Shaping a minibinder against EngB

We start with a helical minibinder of 63 residues that rests its first and third helices against the probable GTP-binding protein EngB from Gemmatimonadota. Our structures are computed rather than measured, so every effect on binding is a prediction.

Target sequence: MAGQGPPGDLPQVAIAGRSNCGKSSLINAVMGRKKLARVSQTPGKTREINFFEVNGEFFVVDLPGYGYARAPEELRERWPTLIDVFLSDNPRLAGVVVLMDSRRGVLPADQRLLSFLADQETPVLYVLTKIDKLNRAGQRDAVDAVRRDLAAPADQVLATSARTREGLETLIESIFALVTPEPAEEP

Starting design: MTEDEVYDALEAILANPDYSNKEKYEKLRALYKEASKQFEEGGLMNLLKLMILIIRARERRSR

A model of the two together, with the target as the first chain:
Amino acid sequence: MAGQGPPGDLPQVAIAGRSNCGKSSLINAVMGRKKLARVSQTPGKTREINFFEVNGEFFVVDLPGYGYARAPEELRERWPTLIDVFLSDNPRLAGVVVLMDSRRGVLPADQRLLSFLADQETPVLYVLTKIDKLNRAGQRDAVDAVRRDLAAPADQVLATSARTREGLETLIESIFALVTPEPAEEP
Amino acid sequence: MTEDEVYDALEAILANPDYSNKEKYEKLRALYKEASKQFEEGGLMNLLKLMILIIRARERRSR
């Protein structure tokens, strides 16, 4: 009876992003919302992947930040194999939220991850962080640039700020949508 | 074993190019059994179970 048993069949939404993109602040802001009544986290260590059980319904999975090194090639050498395994062939993975700092946009490390996820046909939500650091014109420009760089539909790119809480309700709704099965297709 | 040693063992099993998916699966189950002697159910043990699940799915596909 020690422990609550494994998180067996619950769907998972992973949160990925470059180091310093504001991932920890955004996750903390999202997990503190009253709509997420029960959140538990496993203890974290360097290089670990952290699971947050939400409402007994799904997991938010905090992946290690990529871009810890200063150069692109050092980045690819630092992301452990277990993360690649987690992102591929994981029957519990419902989608990945890819965070990008609104002032920096899409970086080469982001492109590598996005190409990998596209090959896996994994649903992806693009989220700009720290949007409060930009004025309104800058915010529109940042969203438009990401949409063009990724050829993404408007509803696939969300602008957010952990500081002002802008976009957090939409982000939460989008995460719920990812983990909610749709009866749109019967193979 | 420490938590770090379990994580390092997990990574070494997954990253080894000489292991088939069947060998990875068997080694991960052995690691889980050994870790379970020291660690309670929680994040580390849940991660090991998830990796075993994923590798099992890969093994069944690769035949």

Binder helix 1 lies beside target Arg47, Thr81 and Leu82. Helix 3 crosses a hydrophobic patch that includes target Ile49, Phe51, Val85 and Phe86, and ends near the loop carrying Asp89.

1. We begin with E11L+R58K. Binder Glu11 hydrogen-bonds to target Thr81 and the Leu82 backbone, while binder Arg58 hydrogen-bonds to target Ser88 and forms a salt bridge with Asp89. This design is a far poorer predicted binder, so the start remains the running best. No reliable placement emerges; lost hydrogen bonds at either position could be responsible.

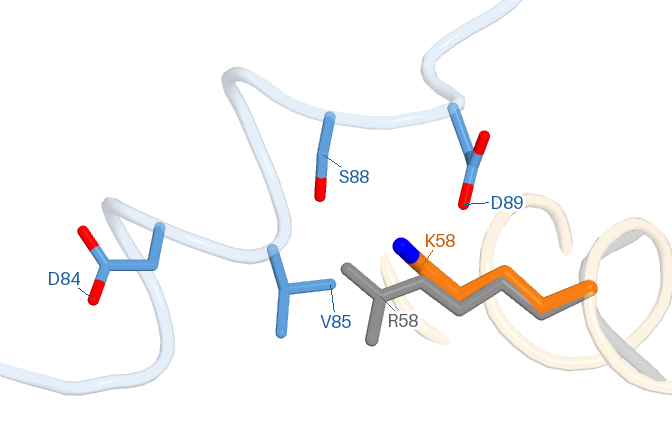
R58K overlaid on the earlier pose, with the old side chain gray, the new one orange, and target residues including Ser88 and Asp89 blue. These views use one predicted model apiece and draw its polar contacts as dashes; the text goes by what most predictions agree on, which may be fewer bonds.

2. Next comes M51F+L53G. Binder Met51 rests against target Val85 and Phe86, and binder Leu53 against target Pro91. The pair is expected to enhance affinity, and this design becomes the running best. The new ring keeps methionine's partners and adds target Ile49 and Leu82, while the glycine only grazes the target. The binder shifts, and its Glu11 gains a salt bridge to target Arg47. Fuller coverage of the hydrophobic patch probably helps, though the glycine may also allow a better seating.

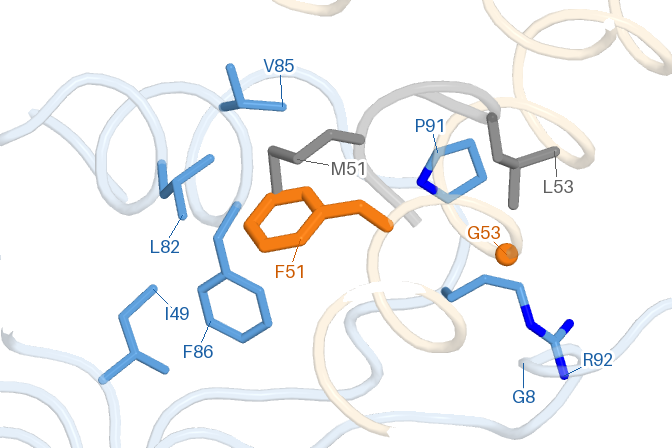
M51F+L53G with target Ile49, Leu82, Val85, Phe86 and Pro91.

3. Now take L50D+F51M. Binder Leu50 contacts target Gln12, Phe59 and Phe86, and binder Phe51 covers the patch we just saw. The combination is predicted to be severely damaging, and we drop it. The aspartate only hydrogen-bonds to target Gln12, the methionine loses target Ile49 and Leu82, and the pose moves. A charge beside aromatic rings and reduced packing are both plausible costs.

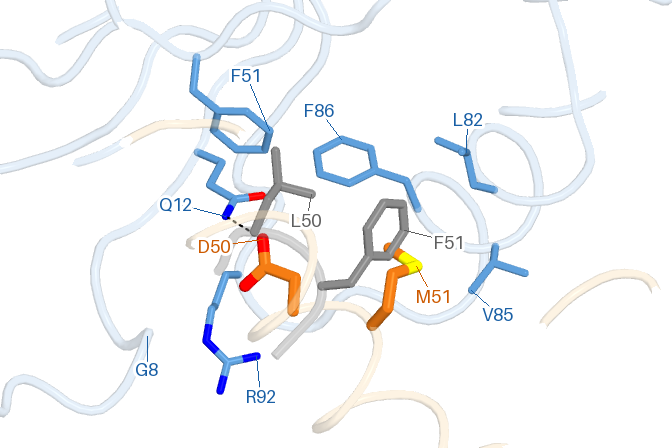
L50D+F51M among target Gln12, Phe51, Leu82, Val85 and Phe86.

4. Y7L+Y25A replaces two binder tyrosines: Tyr7 lies against target Thr46, Arg47 and Leu82, while Tyr25, on helix 2, just brushes target Pro6. These mutations are predicted to be tolerated, with about the same result, so the running best stands. The leucine finds target Thr42, and the alanine makes no lasting contact. Neither ring appears essential.

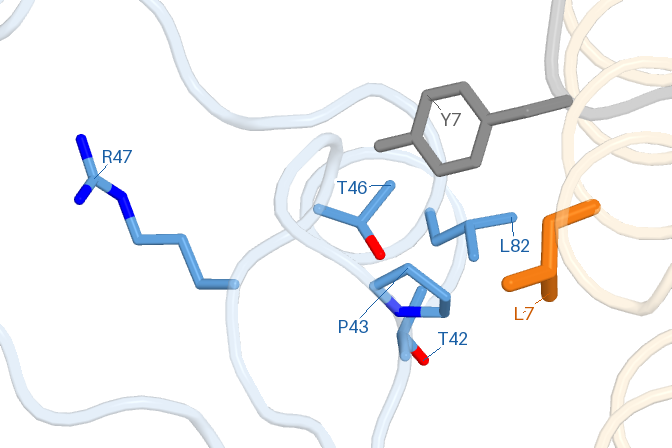
Y7L beside target Thr42, Thr46, Arg47 and Leu82.

5. Consider G53M+R58Y. Binder Gly53 skims target Pro7, Gly8 and Arg92. Binder Arg58, in the current pose, hydrogen-bonds to the backbone of target Val85, Ser88 and Asp89 and leans on Pro91. We get a much poorer predicted binder and keep neither mutation. The design has no dependable pose. Tyrosine cannot reproduce arginine's spread of hydrogen-bond donors, and methionine may crowd the interface, but we cannot separate those effects.

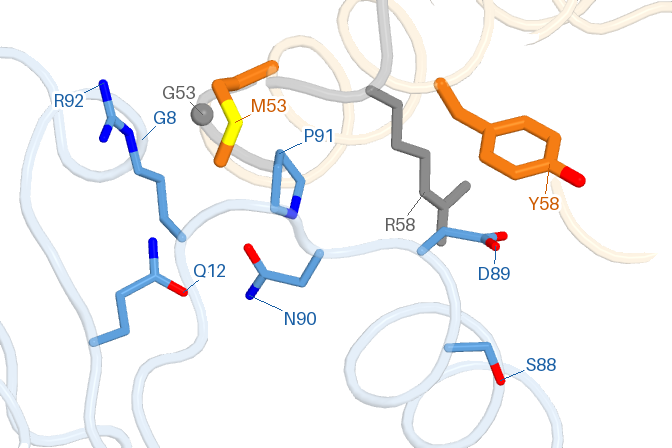
G53M+R58Y with target Gly8, Ser88, Asp89, Pro91 and Arg92.

6. On helix 1 we have E11I+L14K. Binder Glu11 pairs with target Arg47 and touches Leu82; binder Leu14 sits against target Val85. This is expected to reduce affinity sharply, leaving the running best in place. The binder cannot be placed with confidence. Removing a salt bridge could explain that, as could bringing lysine's charge to a nonpolar contact.

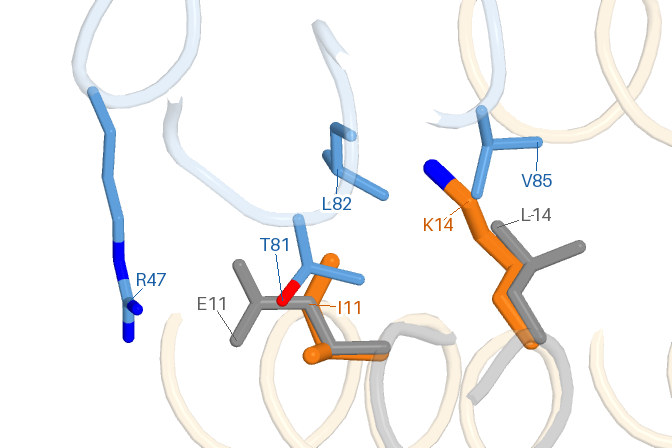
E11I+L14K overlaid on the earlier pose, with target Arg47, Thr81, Leu82 and Val85.

7. R56F+R61K takes us toward the end of helix 3. Binder Arg56 has no regular partner, and binder Arg61 forms a salt bridge with target Asp89. Predicted binding is essentially unchanged, and the mutations are not carried forward. Lysine preserves the bridge, suggesting that either positive side chain serves. The phenylalanine reaches target Pro6 and Asp9, yet the added contact brings the pair no evident gain.

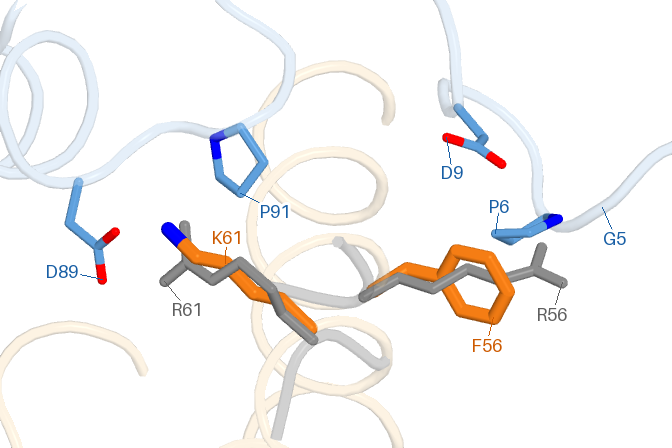
R56F+R61K near target Pro6, Asp9 and Asp89.

8. In D4Q+L50Y, we replace binder Asp4, which pairs with target Arg47, and binder Leu50, which nestles against target Gln12, Phe59 and Phe86. The prediction is that this is very damaging, so the running best stays. The glutamine has no stable contact, and the tyrosine meets target Pro7, Phe51 and Phe59. The binder shifts, and its Asp8 and Glu11 also lose their bridges to target Arg47. The bulkier ring, the missing charge or both may unseat it.

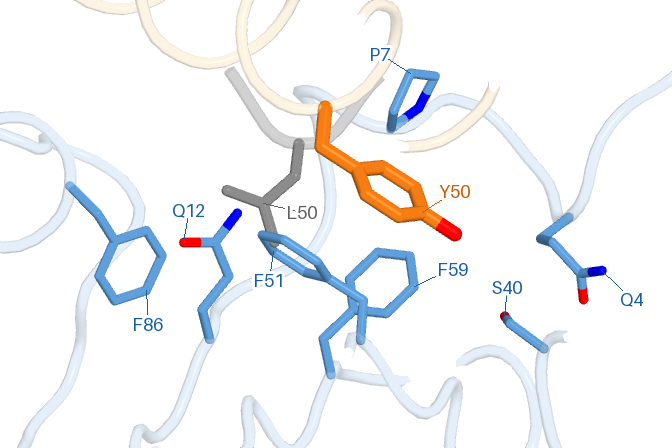
L50Y with target Pro7, Gln12, Phe51, Phe59 and Phe86.

9. Y7V+R58E shortens binder Tyr7, next to target Thr46, Arg47 and Leu82, and reverses the charge of binder Arg58, which holds the backbone around target Ser88. A large reduction in affinity is expected, and we set the design aside. The valine hardly reaches target Leu82, and binder Asp8 and Glu11 lose their bridges to target Arg47. The new glutamate cannot donate arginine's hydrogen bonds and sits close to negative target Asp89. That mismatch is a likely cost, although valine may contribute.

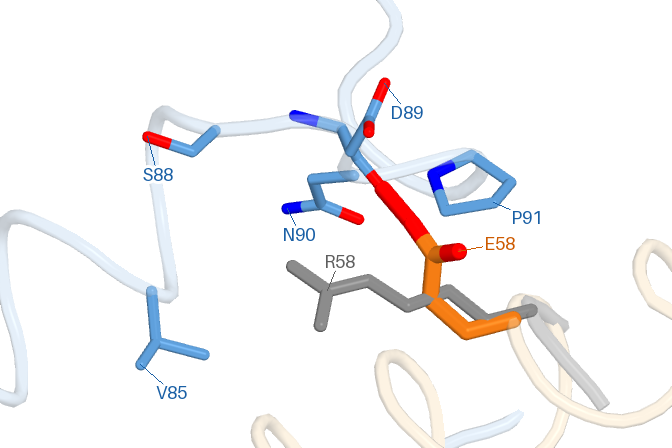
R58E beside target Val85, Ser88, Asp89 and Pro91.

10. With F51M+R56V, we change binder Phe51, which spans target Ile49, Leu82, Val85 and Phe86, and the unengaged binder Arg56. The result is a far poorer predicted binder, and is not kept. Methionine retains only target Leu82, valine finds no steady partner, and binder Glu11 loses its bridge to target Arg47. Since position 56 accepts a substitution in design 7, the lost ring is the likelier cause.

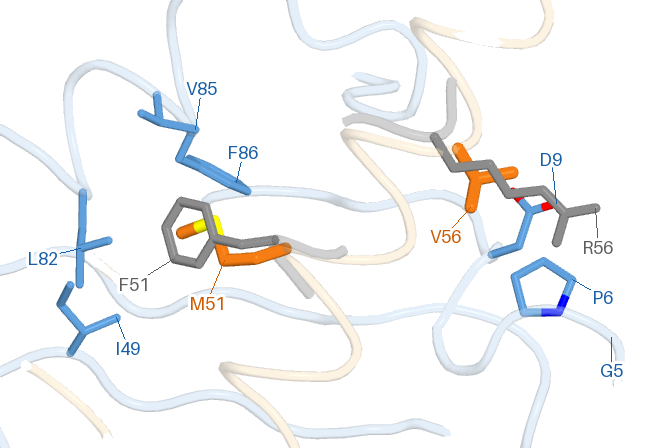
F51M+R56V with target Pro6, Ile49, Leu82, Val85 and Phe86.

11. N46S+K49Q sits early in helix 3, where binder Asn46 touches target Phe51 and binder Lys49 touches target Pro7. Together the mutations are predicted to be advantageous, and both join the running best. Serine keeps the contact with target Phe51, and glutamine lies against target Pro6. Shorter, neutral side chains may suit this nonpolar edge, but the contacts do not clearly explain the gain.

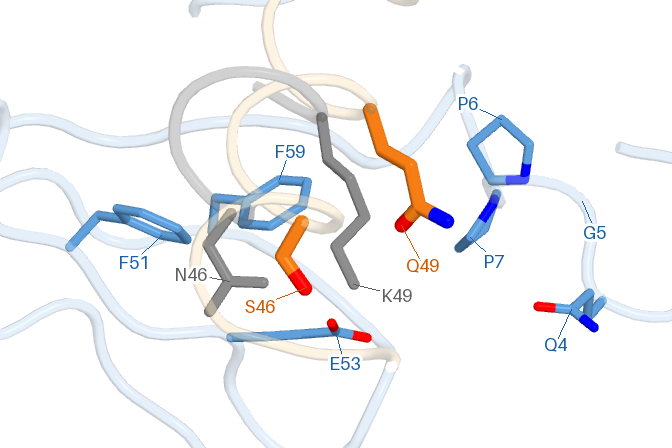
N46S+K49Q near target Pro6, Pro7 and Phe51.

12. We turn to Y7F+L10V. Binder Tyr7 and Leu10 both rest on target Leu82. This design is a poorer predicted binder than the running best, which we retain. Phenylalanine keeps that contact and adds target Arg47, but valine scarcely reaches Leu82, and binder Ser46, Leu47 and Gln49 lose contacts. Valine's shorter reach and weaker preference for helices may be the problem.

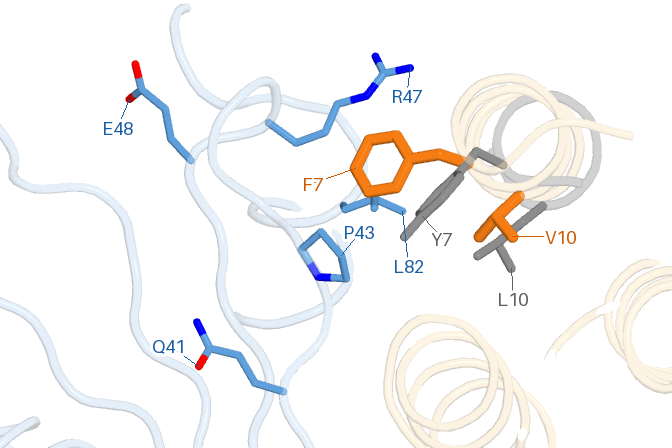
Y7F+L10V beside target Arg47, Glu48 and Leu82.

13. R29Q+F51V changes binder Arg29, on helix 2 with no consistent target contact, and binder Phe51 on the hydrophobic patch. Expected affinity falls steeply, so neither mutation stays. The glutamine remains unengaged, and valine reaches only target Phe86. As with methionine, a side chain smaller than phenylalanine seems to cover too little of the patch.

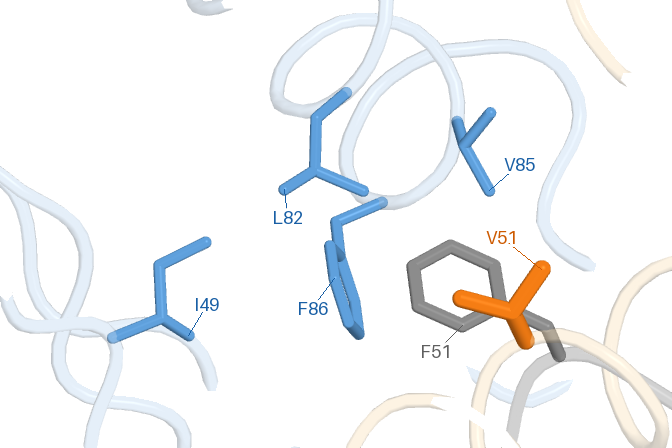
F51V with target Ile49, Leu82, Val85 and Phe86.

14. Now look at E11A+I54L. Binder Glu11 here contacts target Thr81 and Leu82, and binder Ile54 contacts target Phe86 and Asn90. The pair is predicted to be highly damaging and is discarded. Alanine keeps only target Thr81, while leucine keeps isoleucine's partners. The pose shifts, however, and binder Leu50 loses target Gln12 and Phe59. Either mutation might therefore act by disturbing packing elsewhere.

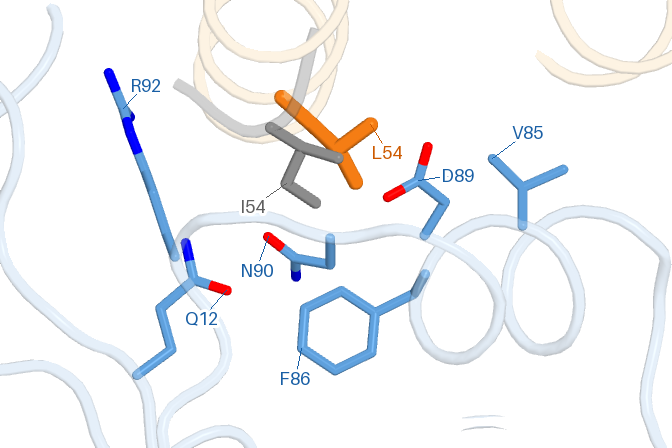
I54L among target Gln12, Val85, Phe86 and Asn90.

15. L44K+R58P replaces binder Leu44, which has no persistent target contact, and binder Arg58, bonded to the backbone of target Val85, Ser88 and Asp89. This is expected to reduce affinity greatly, and the running best holds. No trustworthy pose is found. Proline lacks arginine's donors and tends to break helices, making it the likelier cause, although the lysine is not tested alone.

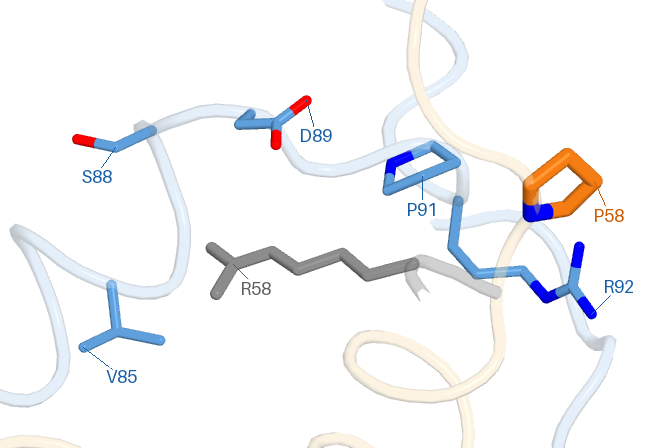
R58P overlaid on the earlier pose, with target Val85, Ser88, Asp89 and Pro91.

The overall best is design 11, carrying M51F+L53G and N46S+K49Q. It is a far better predicted binder than the start, with a confidently modelled interface.

Final design: MTEDEVYDALEAILANPDYSNKEKYEKLRALYKEASKQFEEGGLMSLLQLFIGIIRARERRSR

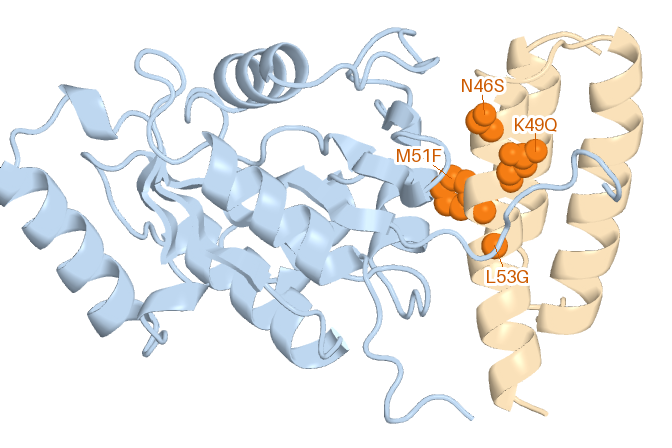
The final complex, with the target pale blue, the binder pale orange, and side chains that differ from the start as orange spheres.

So what does EngB want? The predictions favor a hydrophobic face on binder helix 3: phenylalanine at 51 to span target Ile49, Leu82, Val85 and Phe86, supported by leucines at 47 and 50 and isoleucine at 54. They favor arginine at 58 to hold the target backbone, and a positive side chain at 61 opposite target Asp89. Glycine at 53, serine at 46 and glutamine at 49 fit well, though each arrives with a companion mutation. On binder helix 1, the favored arrangement keeps Asp4 facing target Arg47, Leu10 and Glu11 against target Leu82, and Leu14 against target Val85.

With the caution that every mutation comes in a pair, the predictions argue against smaller side chains at binder position 51, aspartate or tyrosine at 50, replacing Arg58, and stripping helix 1 of its acidic residues.